# Substitutions in a minibinder for lipoprotein LppJ

The starting design is a 71-residue, four-helix minibinder that rests mainly its first and fourth helices against lipoprotein LppJ from Mycobacteriaceae. All structures and binding effects here are computational predictions, not experimental measurements.

Target sequence: MRYVNTRRASALLGALALSVMLSGCGGGKLEMPTPSGATDIGGPTMTSSPPTPPGWNPKDVVPQSQQQAQETLLDYLRRTVKGLSSGITFDASRFGGVGSGNVGCDDDATAADGPTRFNVAFDIKVPPGTDNATLIQAFGDVWRSWGWYVYERDGFRKPNLFGFSPDGYVLRVVAAARDGFPPGLEGSTPCFPGKLARNDIAFPTVVTP

Starting binder: MRLSRSELLYIFALAFFRLFGDDPDAKPVFKAFNSGNSEEFFAEAAKFFKKNPKDLEEFMELFEERARIYR

Backbone model:
């Protein structure tokens, strides 16, 4: 037995970690036998999503720079928190460096300059006694008031809401990973050419009204 | 569907920090991640889960859920 009693529960994790770290552990990335498909992070899927709201039309707009994409995303986050009840903030302090950063857009990108998006993740800090399901619906109400396309997705922890702007931005709020934890908020810019990618543009760790 | 190394690192680290961000046993994992050394990060994460095997099951559920966002 090469592996100890964490073998059964940790076999998939061990393979994933080694694949990410070593690139040569059975073929680099973990070879997952999944149906082909686009990522859902950039837009709604036709098979699992409701009809779009009146007037929602996707724009064929690519950010001109990562700076502009980050500024637009931050504006949406600030507008979100201002539309919620008082005492709510978004806080990425416990996520270290992963709270914001660039992520590739293509499954088959092989070059460092492949299409890229900027992602953020926050805890939602709330007053004691806040009902998480009511909070998640409040996010949806704010995004709907902007004319965004908002719906709950199957396959994710419920309740959840994904909000899609016409210009390709995504915000999502998902029920807490553990009892007693706050819900999570994440956001993504549209994809932009990898040549525009930068790692030196600061993004706030805390977003307040 | 294949995920790049940077996507896997991002998805893994975010799921880890959402569950264990306040766990004192995870401090070496956070230090290793913040140093920028992904090999050290995964080595420290493996040590954490060896000490906390029930936490691995919970982590895998969240990680797999989040990986679906990027497919």
């Amino acid at each position: 037995m090469r592996y100890v009693n964490t073998r059964r529960a940790s076999a998939l994790l061990g393979a994933l970690a080694l694949s990410v770290m070593l690139s040569g552990c059975g073929g680099g990335k973990l070879e997952m036998p999944t149906p082909s498909g686009a990522t859902d992070i950039g837009g709604p899927t036709m098979t699992s999503s409701p009809p779009t709201p009146p007037g929602w039309n996707p724009k064929d707009v690519v950010p001109q720079s990562q700076q502009q994409a980050q500024e637009t995303l931050l504006d949406y986050l600030r507008r979100t928190v201002k539309g919620l009840s008082s005492g709510i903030t978004f806080d990425a302090s416990r996520f270290g460096g992963v709270g914001s950063g660039n992520v590739g857009c293509d499954d088959d990108a092989t070059a460092a300059d492949g299409p890229t998006r900027f992602n953020v993740a926050f805890d939602i800090k709330v007053p004691p006694g806040t009902d998480n399901a009511t909070l998640i619906q409040a996010f949806g109400d704010v995004w709907r008031s902007w004319g965004w396309y908002v719906y709950e997705r199957d396959g994710f922890r419920k309740p959840n809401l994904f909000g899609f702007s016409p210009d390709g931005y995504v915000l999502r709020v998902v029920a807490a990973a553990r009892d007693g934890f706050p819900p999570g908020l994440e956001g993504s810019t549209p994809c932009f050419p990898g040549k525009l990618a930068r790692n030196d543009i600061a993004f706030p760790t805390v977003v307040t009204p | 569907m294949r995920l790049s190394r940077s996507e896997l690192l991002y998805i893994f680290a975010l799921a880890f920090f959402r569950l264990f961000g306040d766990d004192p046993d995870a401090k070496p994992v956070f230090k290793a991640f913040n140093s920028g050394n992904s090999e050290e990060f995964f080595a420290e994460a493996a040590k954490f889960f060896k000490k906390n095997p029930k936490d691995l099951e919970e982590f895998m559920e969240l990680f797999e859920e989040r990986a679906r966002i990027y497919r």

Helix 1 covers the target's nonpolar F95, V98 and V103, while helix 4 meets target F156, R157, R178 and E186. Each candidate is built from the running best and compared with it. Residues belong to the binder unless labelled as the target's.

## R71K

The C-terminal R71 has no stable target contact. With lysine, predicted binding is essentially unchanged. K71 only grazes target T39, so this charge-preserving swap probably matters little here. The starting design remains the running best.

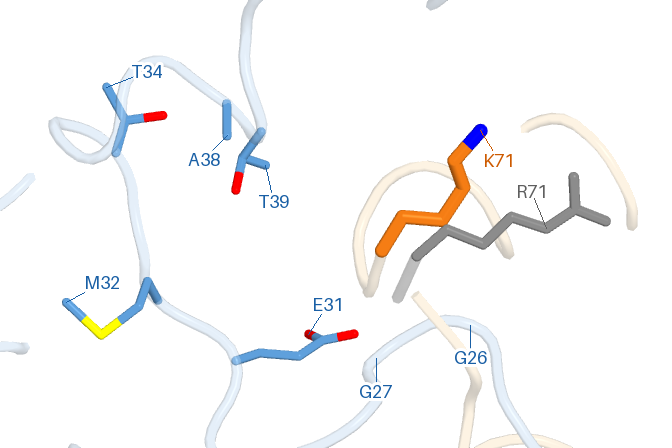
R71K near target T39, with the old side chain gray, the new one orange and target residues blue. Dashes in these pictures mark polar contacts in a single prediction; the text goes by what most predictions agree on, which may be fewer bonds.

## L8I+R18Q

In helix 1, L8 makes no lasting contact, while R18 packs against target F95, hydrogen-bonds through its backbone to target R94, and forms salt bridges with target D123 and E186. The pair gives a predicted gain and becomes the running best.

I8 reaches target M32. Q18 trades the salt bridges for a hydrogen bond to target E186, and the shifted pose links S6 to target G104 and E7 to target R117. The salt bridges appear dispensable, though neither substitution can be credited alone.

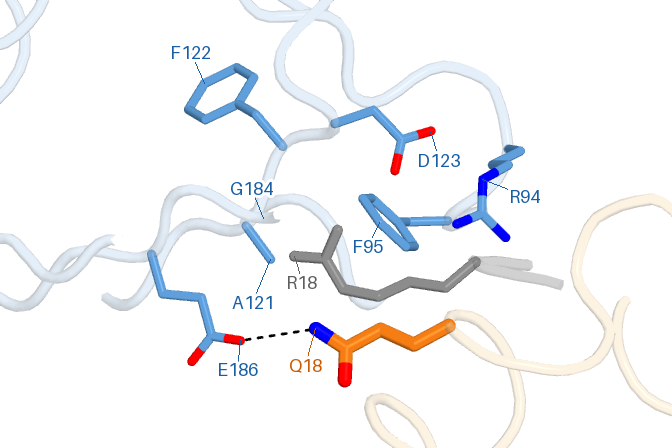
R18Q beside target R94, F95, D123 and E186.

## R5N+F63M+R71I

R5 in helix 1 brushes target M32, F63 in helix 4 packs against target P33 and P35, and R71 skims target P35, G37 and A38. This candidate is predicted to impair binding and is dropped. None of the replacements holds a contact. Losing aromatic packing against the prolines is one plausible cause.

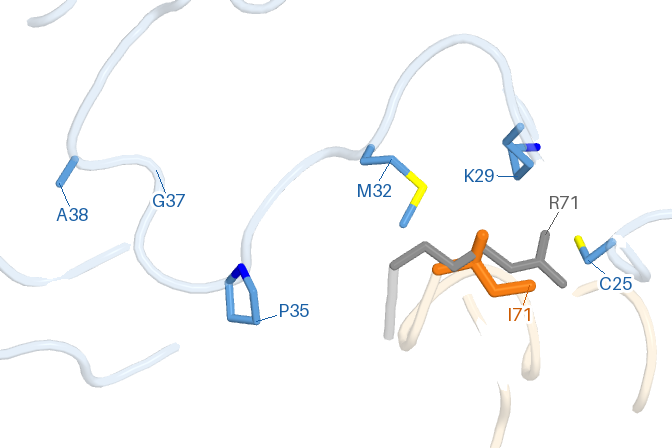
R71I near target P35, G37 and A38.

## Q18I

Q18 contacts target R94 and F95 and hydrogen-bonds to target E186. Isoleucine is predicted to improve binding, making this the running best. I18 gives up the E186 bond but keeps the other contacts. A nonpolar side chain may suit the neighboring aromatic ring better, avoiding the cost of removing water from a polar group.

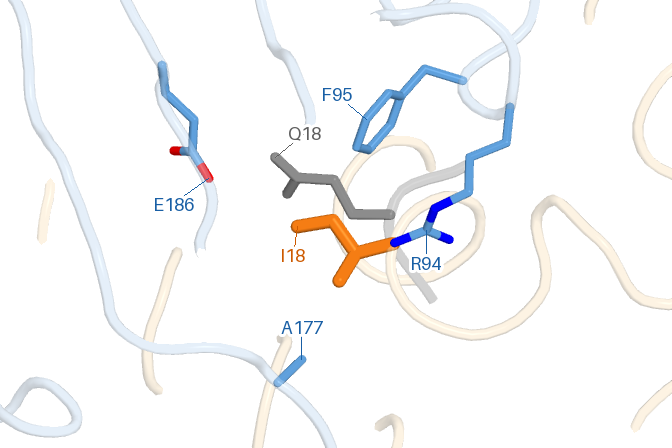
Q18I with target R94, F95 and E186.

## S4T

S4, just before helix 1, lightly touches target G104, D106 and D107. Threonine leaves predicted binding about level and is not kept. T4 packs against both aspartates, but an extra methyl group probably offers little beside charged residues.

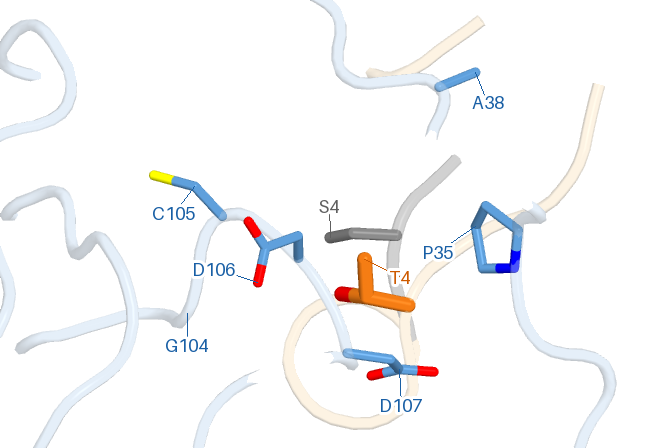
S4T near target G104, D106 and D107.

## Y10F

Y10 in helix 1 lies against target V98, V103 and N119. Removing its hydroxyl causes a large predicted loss, so tyrosine stays. F10 keeps the same partners, although the pose shifts and R66 loses its packing against target E186. The hydroxyl may help seat the binder, but the contacts do not show how.

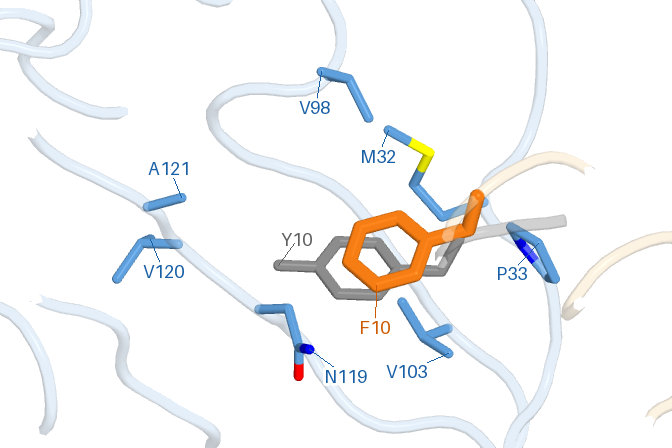
Y10F among target V98, V103 and N119.

## R71K

In the current running best, R71 grazes target M46, T47 and S48. This time lysine yields a predicted loss and is discarded. K71 has no stable partner, and the pose moves. Such faint contacts do not explain why a previously neutral substitution now differs.

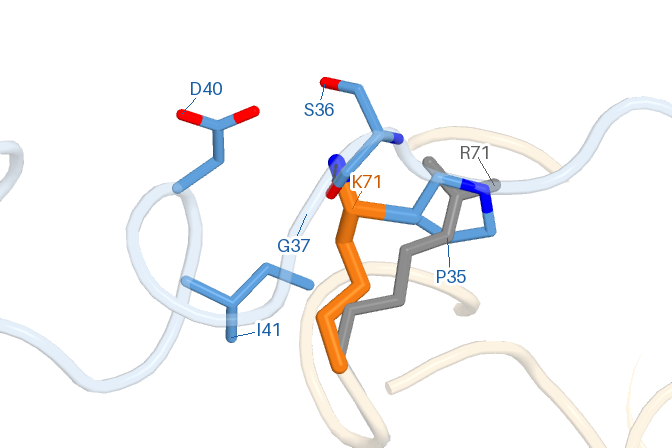
R71K near target D40 and I41, with the old binder laid onto the new pose.

## L9E+F17Q+Y70F

In helix 1, L9 has no steady partner, while F17 packs against target F95 and V98 and bonds through its backbone to target R94. Y70 in helix 4 hydrogen-bonds to target N119. Together the substitutions are predicted to impair binding and are rejected.

E9 finds no partner, and Q17 loses target V98. F70 packs against target V103, R117 and N119 without the hydrogen bond. Reduced nonpolar coverage or the missing bond could be responsible.

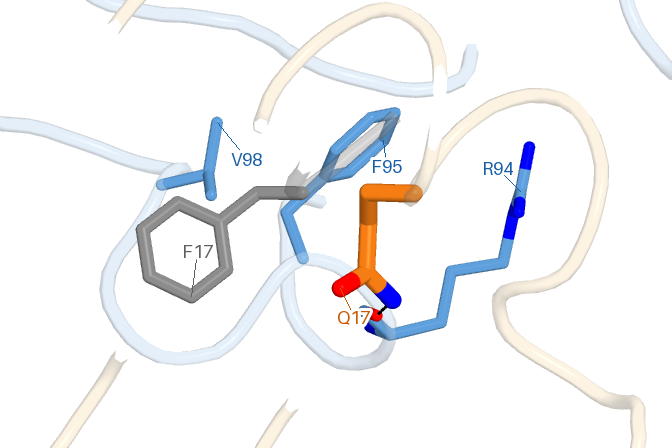
F17Q beside target R94, F95 and V98.

## F33W+R71N

F33 in helix 2 rests on target G97 and V98, and R71 skims target M46 to S48. A predicted loss follows, leaving the running best in place. W33 keeps both partners, while N71 brushes target K29. Tryptophan may be too bulky, but the contacts identify no clear cause.

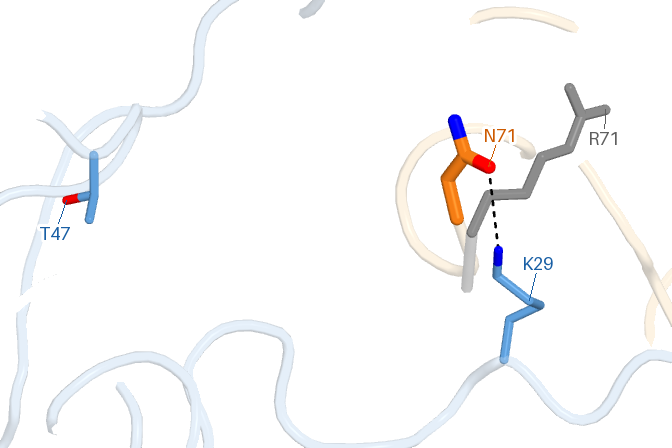
R71N with target K29 and T47.

## R5E+F17L

R5 now lies against target G24 and C25, hydrogen-bonding to the G24 backbone, and F17 covers target F95 and V98. The pair is predicted to impair binding and is set aside. E5 contacts target T6 instead, while L17 retains the phenylalanine's partners. Either the lost hydrogen bond or the smaller, nonaromatic side chain at 17 may contribute.

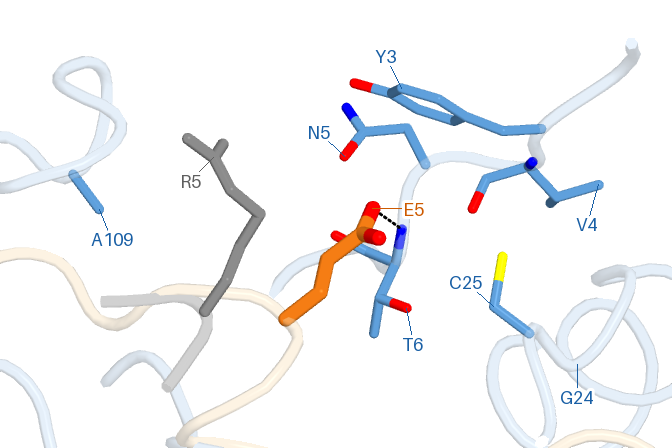
R5E with target T6, G24 and C25.

## M1I+S6L+A13N

The terminal M1 grazes target M46 and T47. In helix 1, S6 hydrogen-bonds to the backbone of target G104, and A13 packs against target V98. The result is a large predicted loss, and none is retained.

I1 meets target I41, L6 cannot form serine's hydrogen bond, and N13 places a polar amide against target V98, which Y10 no longer covers. The changes at 6 and 13 are both plausible liabilities.

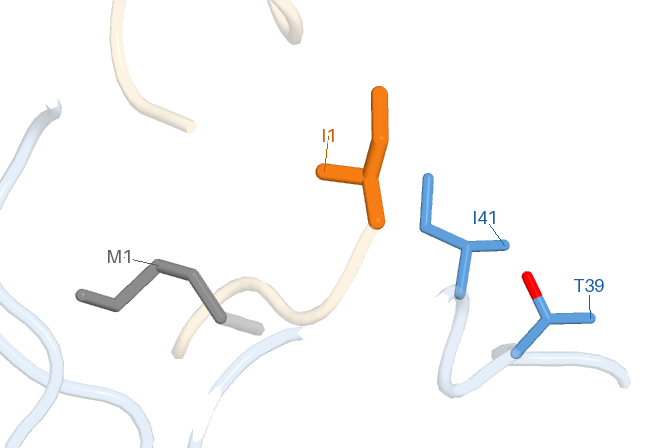
M1I near target T39 and I41, with the old binder laid onto the new pose.

## F17W+A46N+R71K

F17 sits on target F95 and V98, A46 in helix 3 has no stable contact, and R71 touches the target only lightly. Predicted binding holds roughly steady, so the running best stands.

W17 adds packing against target G96 and hydrogen bonds to the backbone of target R94 and F95. N46 reaches target L22, and K71 meets target I41. A larger aromatic seems tolerable at 17, though opposing effects could cancel.

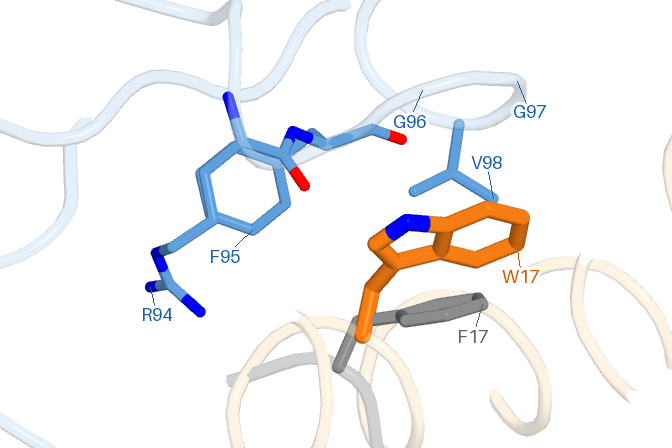
F17W along target R94, F95, G96 and V98.

## E58D

E58 in helix 4 both packs against target R178 and forms a salt bridge with it. Shortening it to aspartate is predicted to impair binding severely, so glutamate stays. D58 keeps the salt bridge but loses the packing, and the backbone of L19 loses its hydrogen bond to the same arginine. Glutamate's reach probably matters beyond its charge.

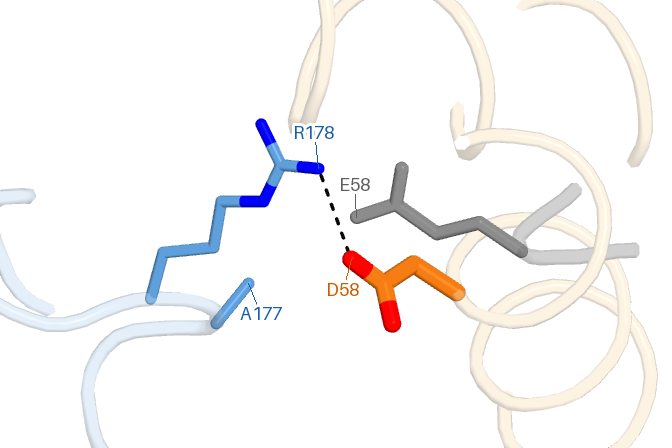
E58D beside target A177 and R178.

## F20D+L56T+I69D

F20 in helix 1 brushes target R178. In helix 4, L56 packs against target S10 and L13, and I69 against target F156, F162 and R172. The combination makes little predicted difference and is not adopted.

D20 and D69 form salt bridges with target R178 and R153, respectively. T56 loses contact, and D69 keeps only target F156 of its former partners. New charge pairing may simply offset lost packing.

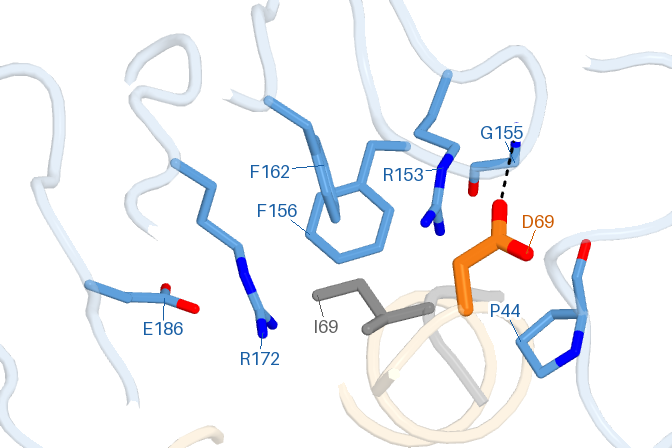
I69D among target R153, F156, F162 and R172.

## F33Y+K54E+F63Y

F33 packs against target G97 and V98. In helix 4, K54 has no steady partner and F63 now contacts target M21. A predicted gain makes this candidate the running best.

Y33 keeps its partners, and E54 remains free. Y63 packs against target P35 and hydrogen-bonds to the backbone of target P33. A ring with a hydroxyl could anchor this loop, although the effect of F63Y is not isolated.

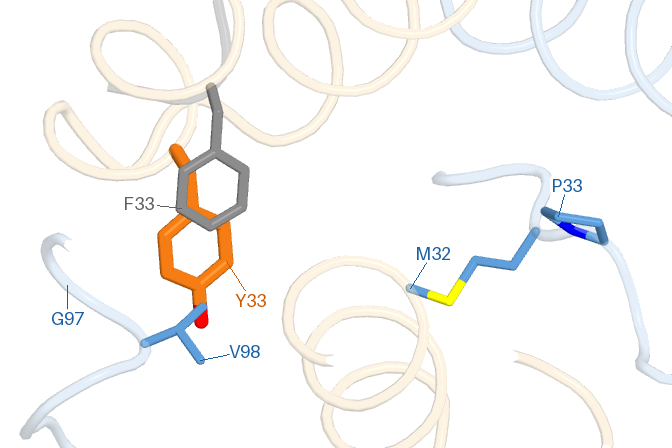
F33Y near target G97 and V98.

## F17I+D22M

F17 covers target F95 and V98, while D22, in the loop after helix 1, grazes target R94. This pair brings a large predicted loss and is rejected. I17 keeps its partners and also packs against target R94, while M22 loses contact. In the shifted pose, S6 loses target G104 and Y10 loses target V98. Branched isoleucine may seat helix 1 poorly, though D22M could contribute.

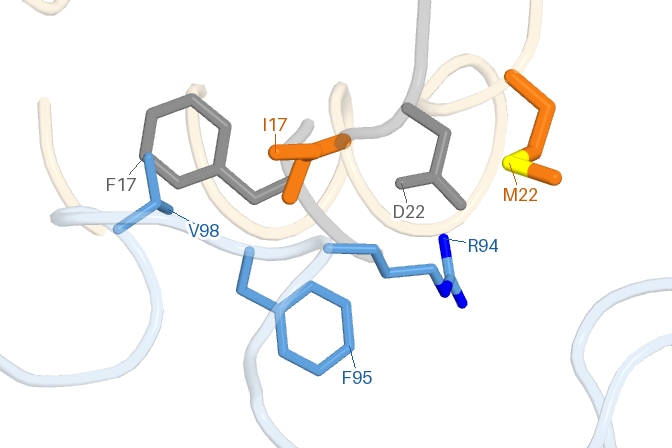
F17I+D22M near target R94, F95 and V98.

## The best design

The overall best carries L8I+R18I+F33Y+K54E+F63Y. It is predicted to bind far better than the starting design, with a confidently modelled interface.

Final binder: MRLSRSEILYIFALAFFILFGDDPDAKPVFKAYNSGNSEEFFAEAAKFFKKNPEDLEEFMELYEERARIYR

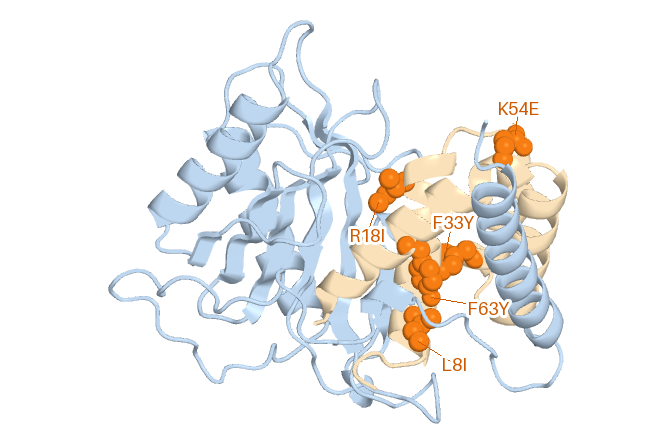
The final complex, with the target pale blue, the binder pale orange and side chains that differ from the start as orange spheres.

## What LppJ wants from a binder

The predictions favor nonpolar coverage of target F95, V98 and V103. Single substitutions give the clearest evidence: tyrosine over phenylalanine at 10, isoleucine over glutamine at 18, and glutamate over aspartate at 58, facing target R178.

Grouped substitutions more tentatively favor an aromatic at 17, serine at 6 for the target G104 backbone, alanine at 13, and tyrosine at 33 and 63. Helix 4 also supplies E65 to target R157 and R66 to target E186, both untested, and Y70 to target N119.

The predictions argue against shortening E58, removing the Y10 hydroxyl, or placing polar amides against target V98. Changes at 71 bring no predicted gain, and extra contacts alone do not ensure one.